Side-chain replacements in a minibinder against a DUF427 protein

The site on this DUF427 domain-containing protein from Actinomycetes posed a mixed chemical problem. Aromatic and aliphatic side chains, several of them on loops, lay beside acidic groups, and a binder has to cover such nonpolar surface while paying for any polar atoms it removes from water. All structures and binding effects described here were predicted by computation, and none was measured in a laboratory.

Target sequence: MKATVDGHVLAEAPDEETIVIEGNVYFPPSAVKHGLLSESDTEYVCPWKGHSQYFDATISGKRVSDVAWSYPDLLADAIEIVGQDFSGYIAFSPRVDVGRG

Starting design, a helical minibinder of 93 residues: QSALSAFLRYLREHGEGLNPARALMRFVRKEGKLKNVSKEDLEVFVILFWGWNPDERAREEFARELLEATDDEEARNYLEEVIERFFEEGPGP

Predicted structure:
Amino acid sequence: MKATVDGHVLAEAPDEETIVIEGNVYFPPSAVKHGLLSESDTEYVCPWKGHSQYFDATISGKRVSDVAWSYPDLLADAIEIVGQDFSGYIAFSPRVDVGRG
Amino acid sequence: QSALSAFLRYLREHGEGLNPARALMRFVRKEGKLKNVSKEDLEVFVILFWGWNPDERAREEFARELLEATDDEEARNYLEEVIERFFEEGPGP
Repeated sequence: MKATVDGHVLAEAPDEETIVIEGNVYFPPSAVKHGLLSESDTEYVCPWKGHSQYFDATISGKRVSDVAWSYPDLLADAIEIVGQDFSGYIAFSPRVDVGRG
Repeated sequence: QSALSAFLRYLREHGEGLNPARALMRFVRKEGKLKNVSKEDLEVFVILFWGWNPDERAREEFARELLEATDDEEARNYLEEVIERFFEEGPGP
């Protein structure tokens, strides 16, 4: 599984290390090129997953806003519904190409 | 016991192998009328269904059944507002 924008790889992991939740592919933190990401001030709270941390990407000197998010402190309900603890996993906006290629 | 807690118990006991949206629809149908349902519980139910089922006809059916299962007038009015917003904008991430 690979997440790319404008030919730049933001994350890459074996498919079995990713989780699909609500149609979004979540990558483990170790699979993400954190040097390309910076925390955004965008606020969102999911009623069942909790507070979302959004990230911007810097690609070839250009900042692209809110291309990714994570739930650093999952609510207990989220872990129970999904059956896994995906705290800190990173998912990507539809503007990011997520797939094998 | 809140309606959300009742659903989570249902999911533990009967939800093995089920998509959460499918389990939620079954739960609502089994209950007929939701007990101790809050505005927050209703919002979670709509978010879960939308997030785990992209089909518009299924969403329309779920919205209708969830409204029928919600007797409290204030809760129902809130639920109508949430449903309208979700059809227009969709859920967050």

Each variant was made from the running best and ranked against it, beginning with the starting design.

The first variant, W52F, replaced a tryptophan on binder helix 3 that rested against target I21 and E22. With W52F, the binder was predicted to bind less tightly. No reliable bound arrangement emerged, so the new contacts were unknown. The smaller ring may have covered that surface less well, and the tryptophan stayed.

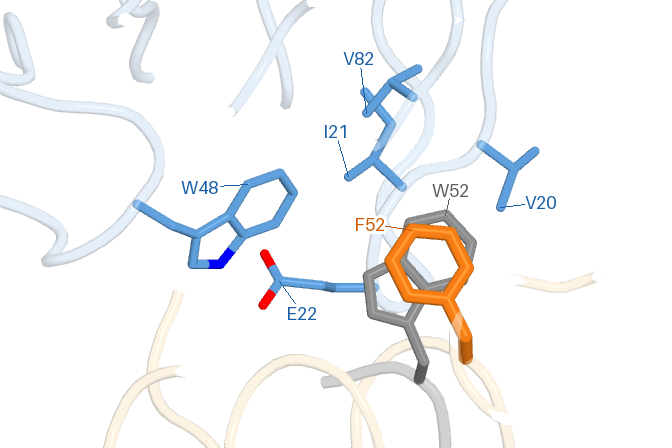
W52F near target I21, E22 and W48, with the old side chain in gray, the new one in orange and target residues in blue. In every panel, a dashed line is a polar contact in that particular model; the text counts only contacts that most of the models share.

G51K replaced the neighboring glycine, which only grazed target E22 and G23. This replacement sent predicted binding down against the running best. The variant could not be placed on the target with confidence. A plausible reading was that helix 3 passed too close to the target there to admit a long side chain, and the glycine was kept.

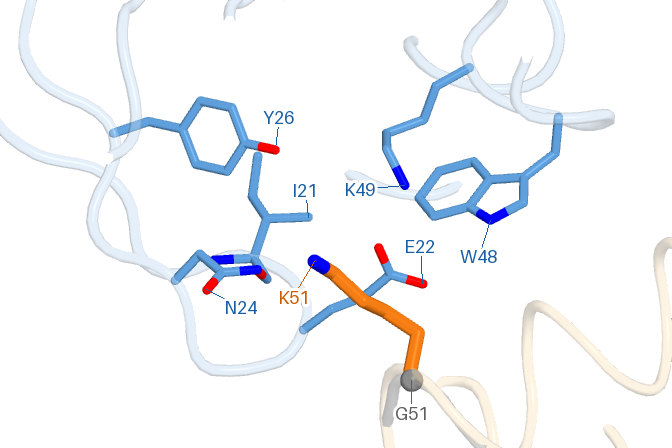
G51K, laid onto the earlier design's pose, near target I21, E22 and N24.

L67I changed a leucine on binder helix 4 that had no lasting contact with the target. The computed call for L67I was that binding was about flat. Isoleucine also stayed clear of the target, as might be expected of a conservative exchange away from the interface. The starting design remained the running best.

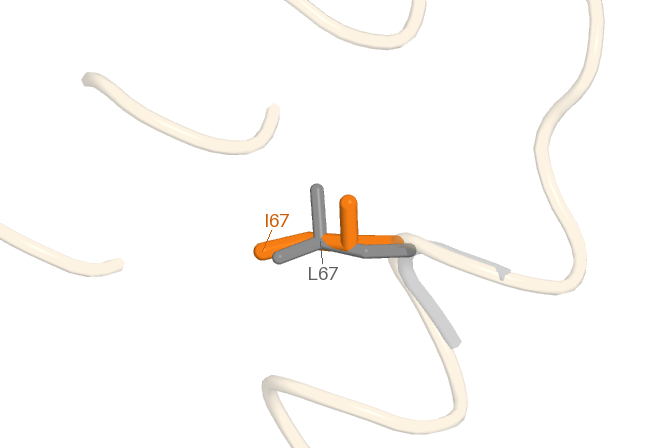
L67I, with no target residue close enough to be drawn.

I47H replaced an isoleucine on binder helix 3 that lay against target P47 and W48. With I47H, the binder was predicted to bind far more tightly. Histidine preserved that packing, extended it to target C46, and formed hydrogen bonds with target E22, Y44 and W48. Its flat ring can lie against nonpolar groups while its nitrogens donate or accept hydrogen bonds, so it probably satisfied polar atoms that isoleucine could not. This variant became the running best.

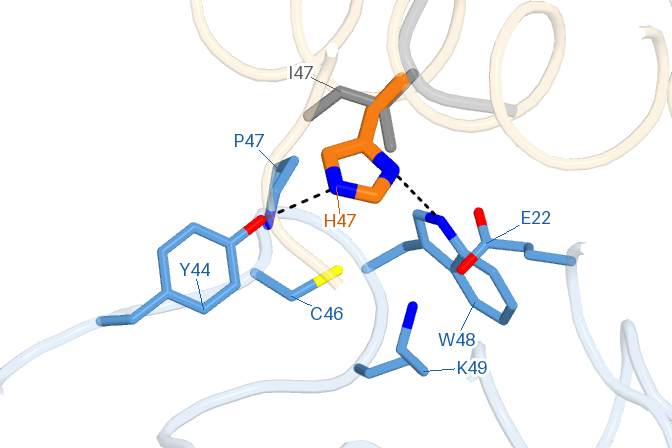
I47H among target E22, Y44, C46, P47 and W48.

L4F enlarged a leucine on binder helix 1 that just brushed target D77. It left predicted binding roughly level with the running best. The phenylalanine settled against target D77 and I81, but the added contact apparently brought no net benefit, and it was not carried forward.

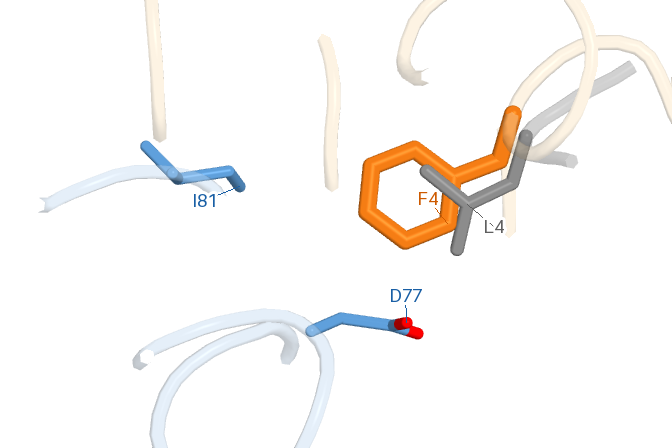
L4F beside target D77 and I81.

L18T changed a binder loop leucine that did not engage the target. For L18T, the prediction was essentially unchanged binding. Threonine made no steady contact either, which suggested that the interface was indifferent to a smaller, more polar residue there. The leucine was retained.

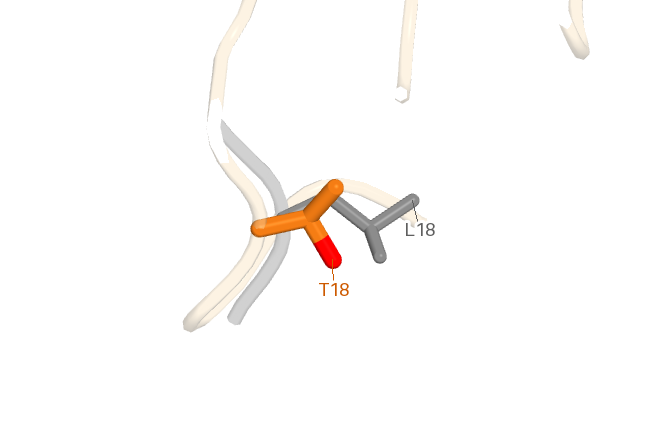
L18T, with no target residue within drawing distance.

L8F replaced a leucine on binder helix 1 that sat against target D77 and I81. With L8F, the modelled binder held the target far less tightly. The ring still touched those residues and also reached target E80, so lost contacts did not explain the result. The bulkier, more rigid side chain may have disturbed the fit between the binder and target helices. Leucine stayed.

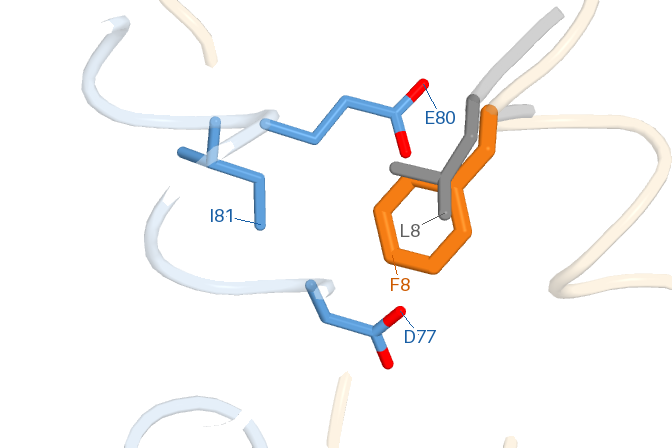
L8F facing target D77, E80 and I81.

G92P replaced a glycine in the binder's C-terminal loop that lightly touched target Y44. This replacement lowered predicted binding relative to the running best. The new proline packed against target Y44, while binder P93 lost its own contact with that ring. Proline restricts the backbone, and glycine's freedom was probably what let P93 seat properly. The variant was set aside.

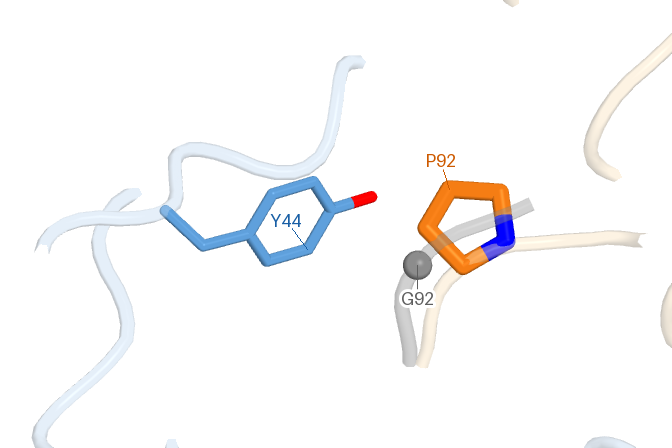
G92P next to target Y44.

H47L replaced the binder histidine that hydrogen-bonded to target E22, Y44 and W48 and lay against C46, P47 and W48. The computed call for H47L was that binding fell sharply. Leucine kept only the packing against target P47 and W48, much as the original isoleucine had. Both aliphatic residues thus ranked far below histidine, supporting the inference that this position needed polar bonding as well as coverage. Histidine was kept.

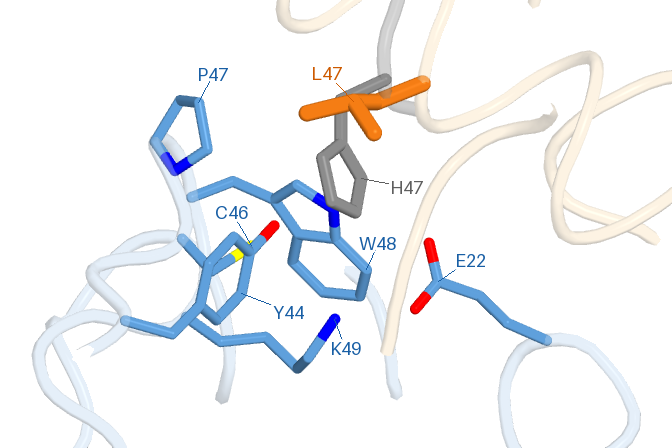
H47L among target E22, Y44, C46, P47 and W48.

L48F changed a leucine on binder helix 3 that contacted both target W48 and I81. With L48F, the binder was expected to bind far less tightly. No dependable model of the complex resulted, leaving the cause uncertain, though the space between those target residues may have been too tight for a phenyl ring. The running best was unchanged.

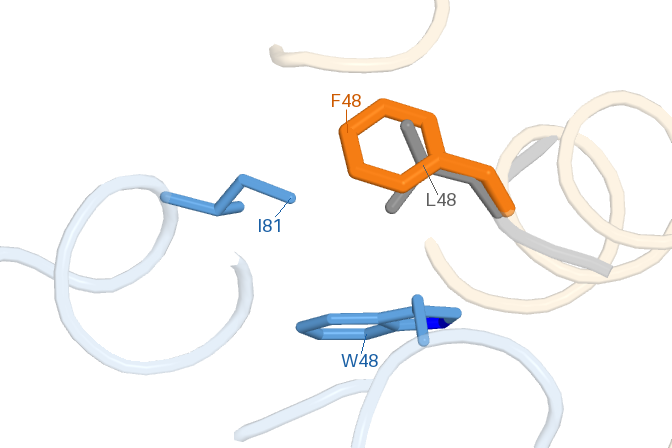
L48F with target W48 and I81.

R12K replaced an arginine on binder helix 1 that lay along target E80 and formed a salt bridge with it. It left computed binding about even with the running best. Lysine kept the positive charge but made no persistent target contact. The salt bridge therefore seemed to contribute little, as is common where water competes for the charges. Arginine remained in the design.

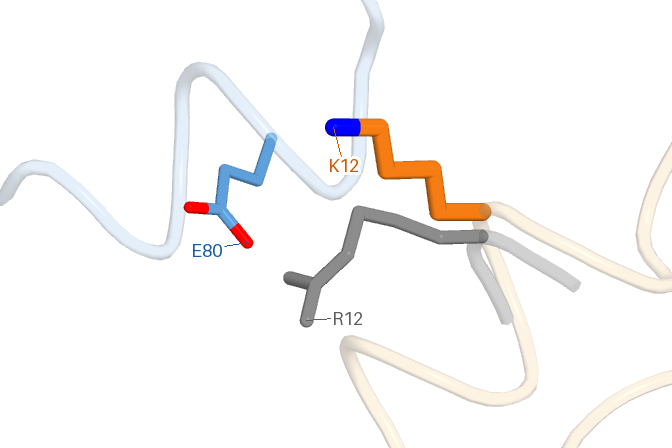
R12K near target E80.

F86Y added a hydroxyl to a phenylalanine on binder helix 5 that had no regular contact with the target. For F86Y, the prediction was that binding went up. Tyrosine only skimmed target P47, too little to explain the gain clearly, although its hydroxyl may have suited a partly exposed rim position. The running best now carried I47H+F86Y.

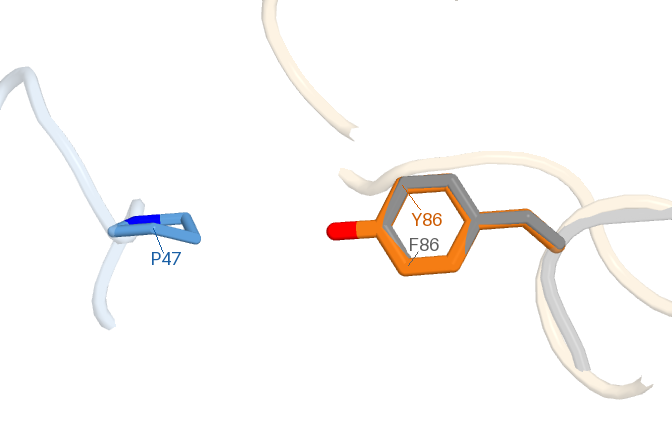
F86Y near target P47.

G92P was then tried on this new background, where the binder glycine again grazed target Y44. With G92P, the binder was predicted to bind less tightly. As before, the new proline took up packing against target Y44 and binder P93 gave it up. The repetition suggested a local penalty in the tail, independent of F86Y, and glycine stayed.

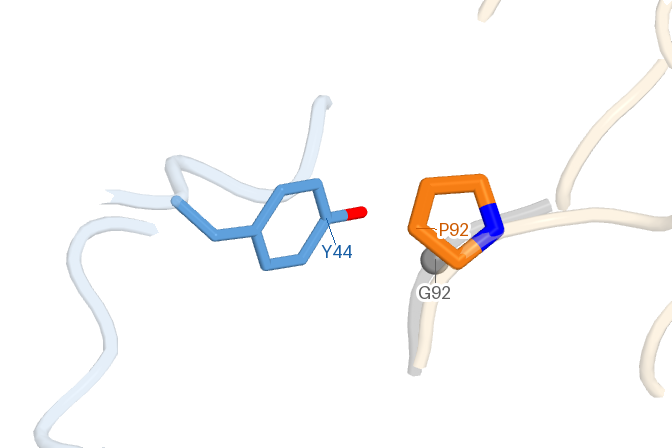
G92P beside target Y44.

E40R reversed the charge of a glutamate on binder helix 3 that had no stable partner on the target. This replacement left predicted binding roughly flat against the running best. Arginine formed a hydrogen bond to the backbone of target P47 and a salt bridge with target D77. Elsewhere, binder W52 gained packing against target W48, while binder L11 lost contact with target I81. That loss, or the cost of ordering and desolvating arginine, may have offset the gains. E40R was not adopted.

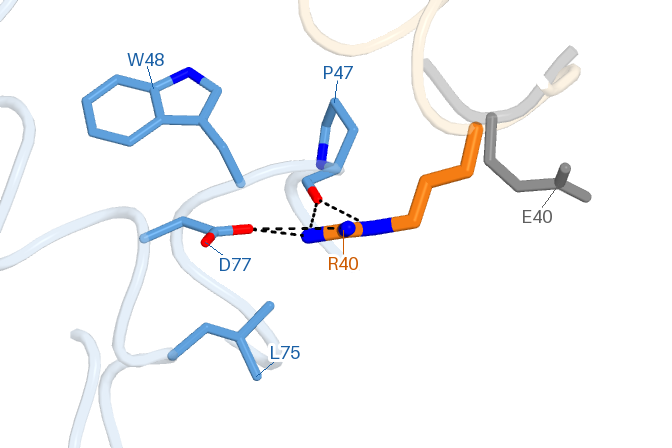
E40R with target P47, W48, L75 and D77.

V44F enlarged a valine on binder helix 3 that nestled against target P47 and W48. The computed call for V44F was a large drop in binding. Phenylalanine touched target W48, D77 and I81 but no longer P47, and binder W52 picked up contact with target W48. The ring probably could not fit the valine's space and shifted the surrounding packing. Valine was retained.

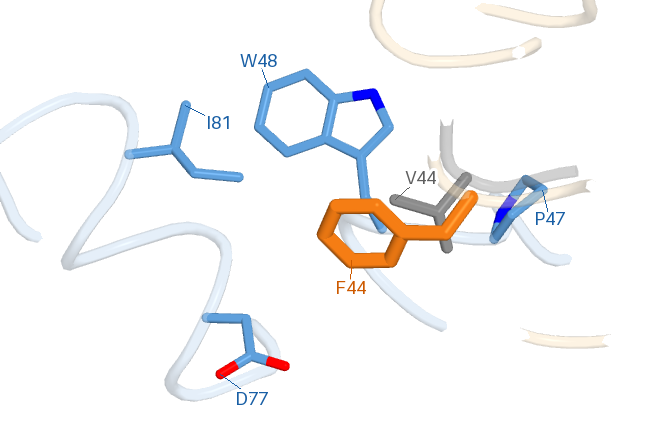
V44F among target P47, W48, D77 and I81.

R22Q replaced an arginine on binder helix 2 that made no sustained contact with the target. With R22Q, the binder was predicted to bind more tightly. Glutamine made none either, so the contacts did not explain the gain; an indirect effect on the binder's fold or charge was possible. This variant became the running best.

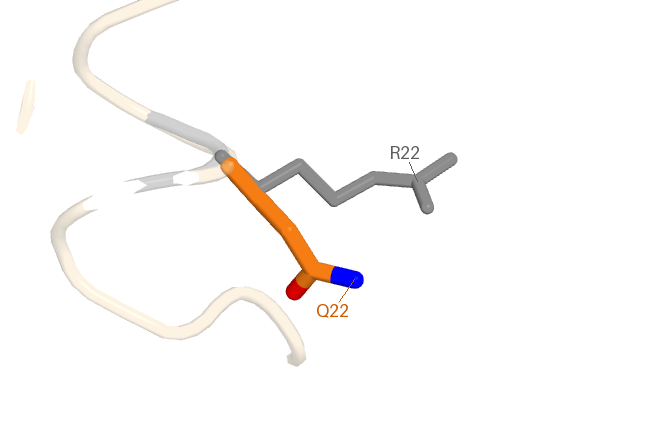
R22Q, with no target residue near enough to be shown.

The overall best design was R22Q+I47H+F86Y, which ranked far above the start in predicted binding and had a confidently modelled interface.

Its sequence: QSALSAFLRYLREHGEGLNPAQALMRFVRKEGKLKNVSKEDLEVFVHLFWGWNPDERAREEFARELLEATDDEEARNYLEEVIERYFEEGPGP

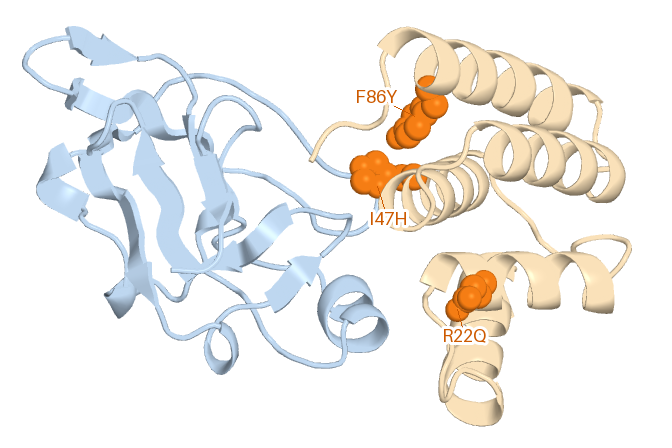
The whole final complex, with the target in pale blue, the binder in pale orange and the side chains of R22Q+I47H+F86Y as orange spheres.

The predictions favored an interface centered on binder helix 3, with histidine at position 47 hydrogen-bonding to target E22, Y44 and W48 while packing against the loop from C46 to W48. Around it they preferred compact aliphatic residues, binder V44 and L48, along with glycine over lysine at 51 and tryptophan over phenylalanine at 52. On the other side, binder L8, L11 and P20 covered target I81. In the tail, a flexible G92 was favored beside binder P93, which in the final model packed against target Y44 and W69 and made backbone hydrogen bonds to target K49 and Y71. Tyrosine at binder 86 and glutamine at 22 were also preferred, for less evident reasons.

The predictions weighed most heavily against phenylalanine at binder positions 8, 44 and 48 and against leucine or isoleucine at 47, and they also disfavored proline at 92. Variants that gained or lost a salt bridge to target D77 or E80 ranked about the same. Overall, the models favored closely sized nonpolar side chains around a well-placed hydrogen-bonding ring.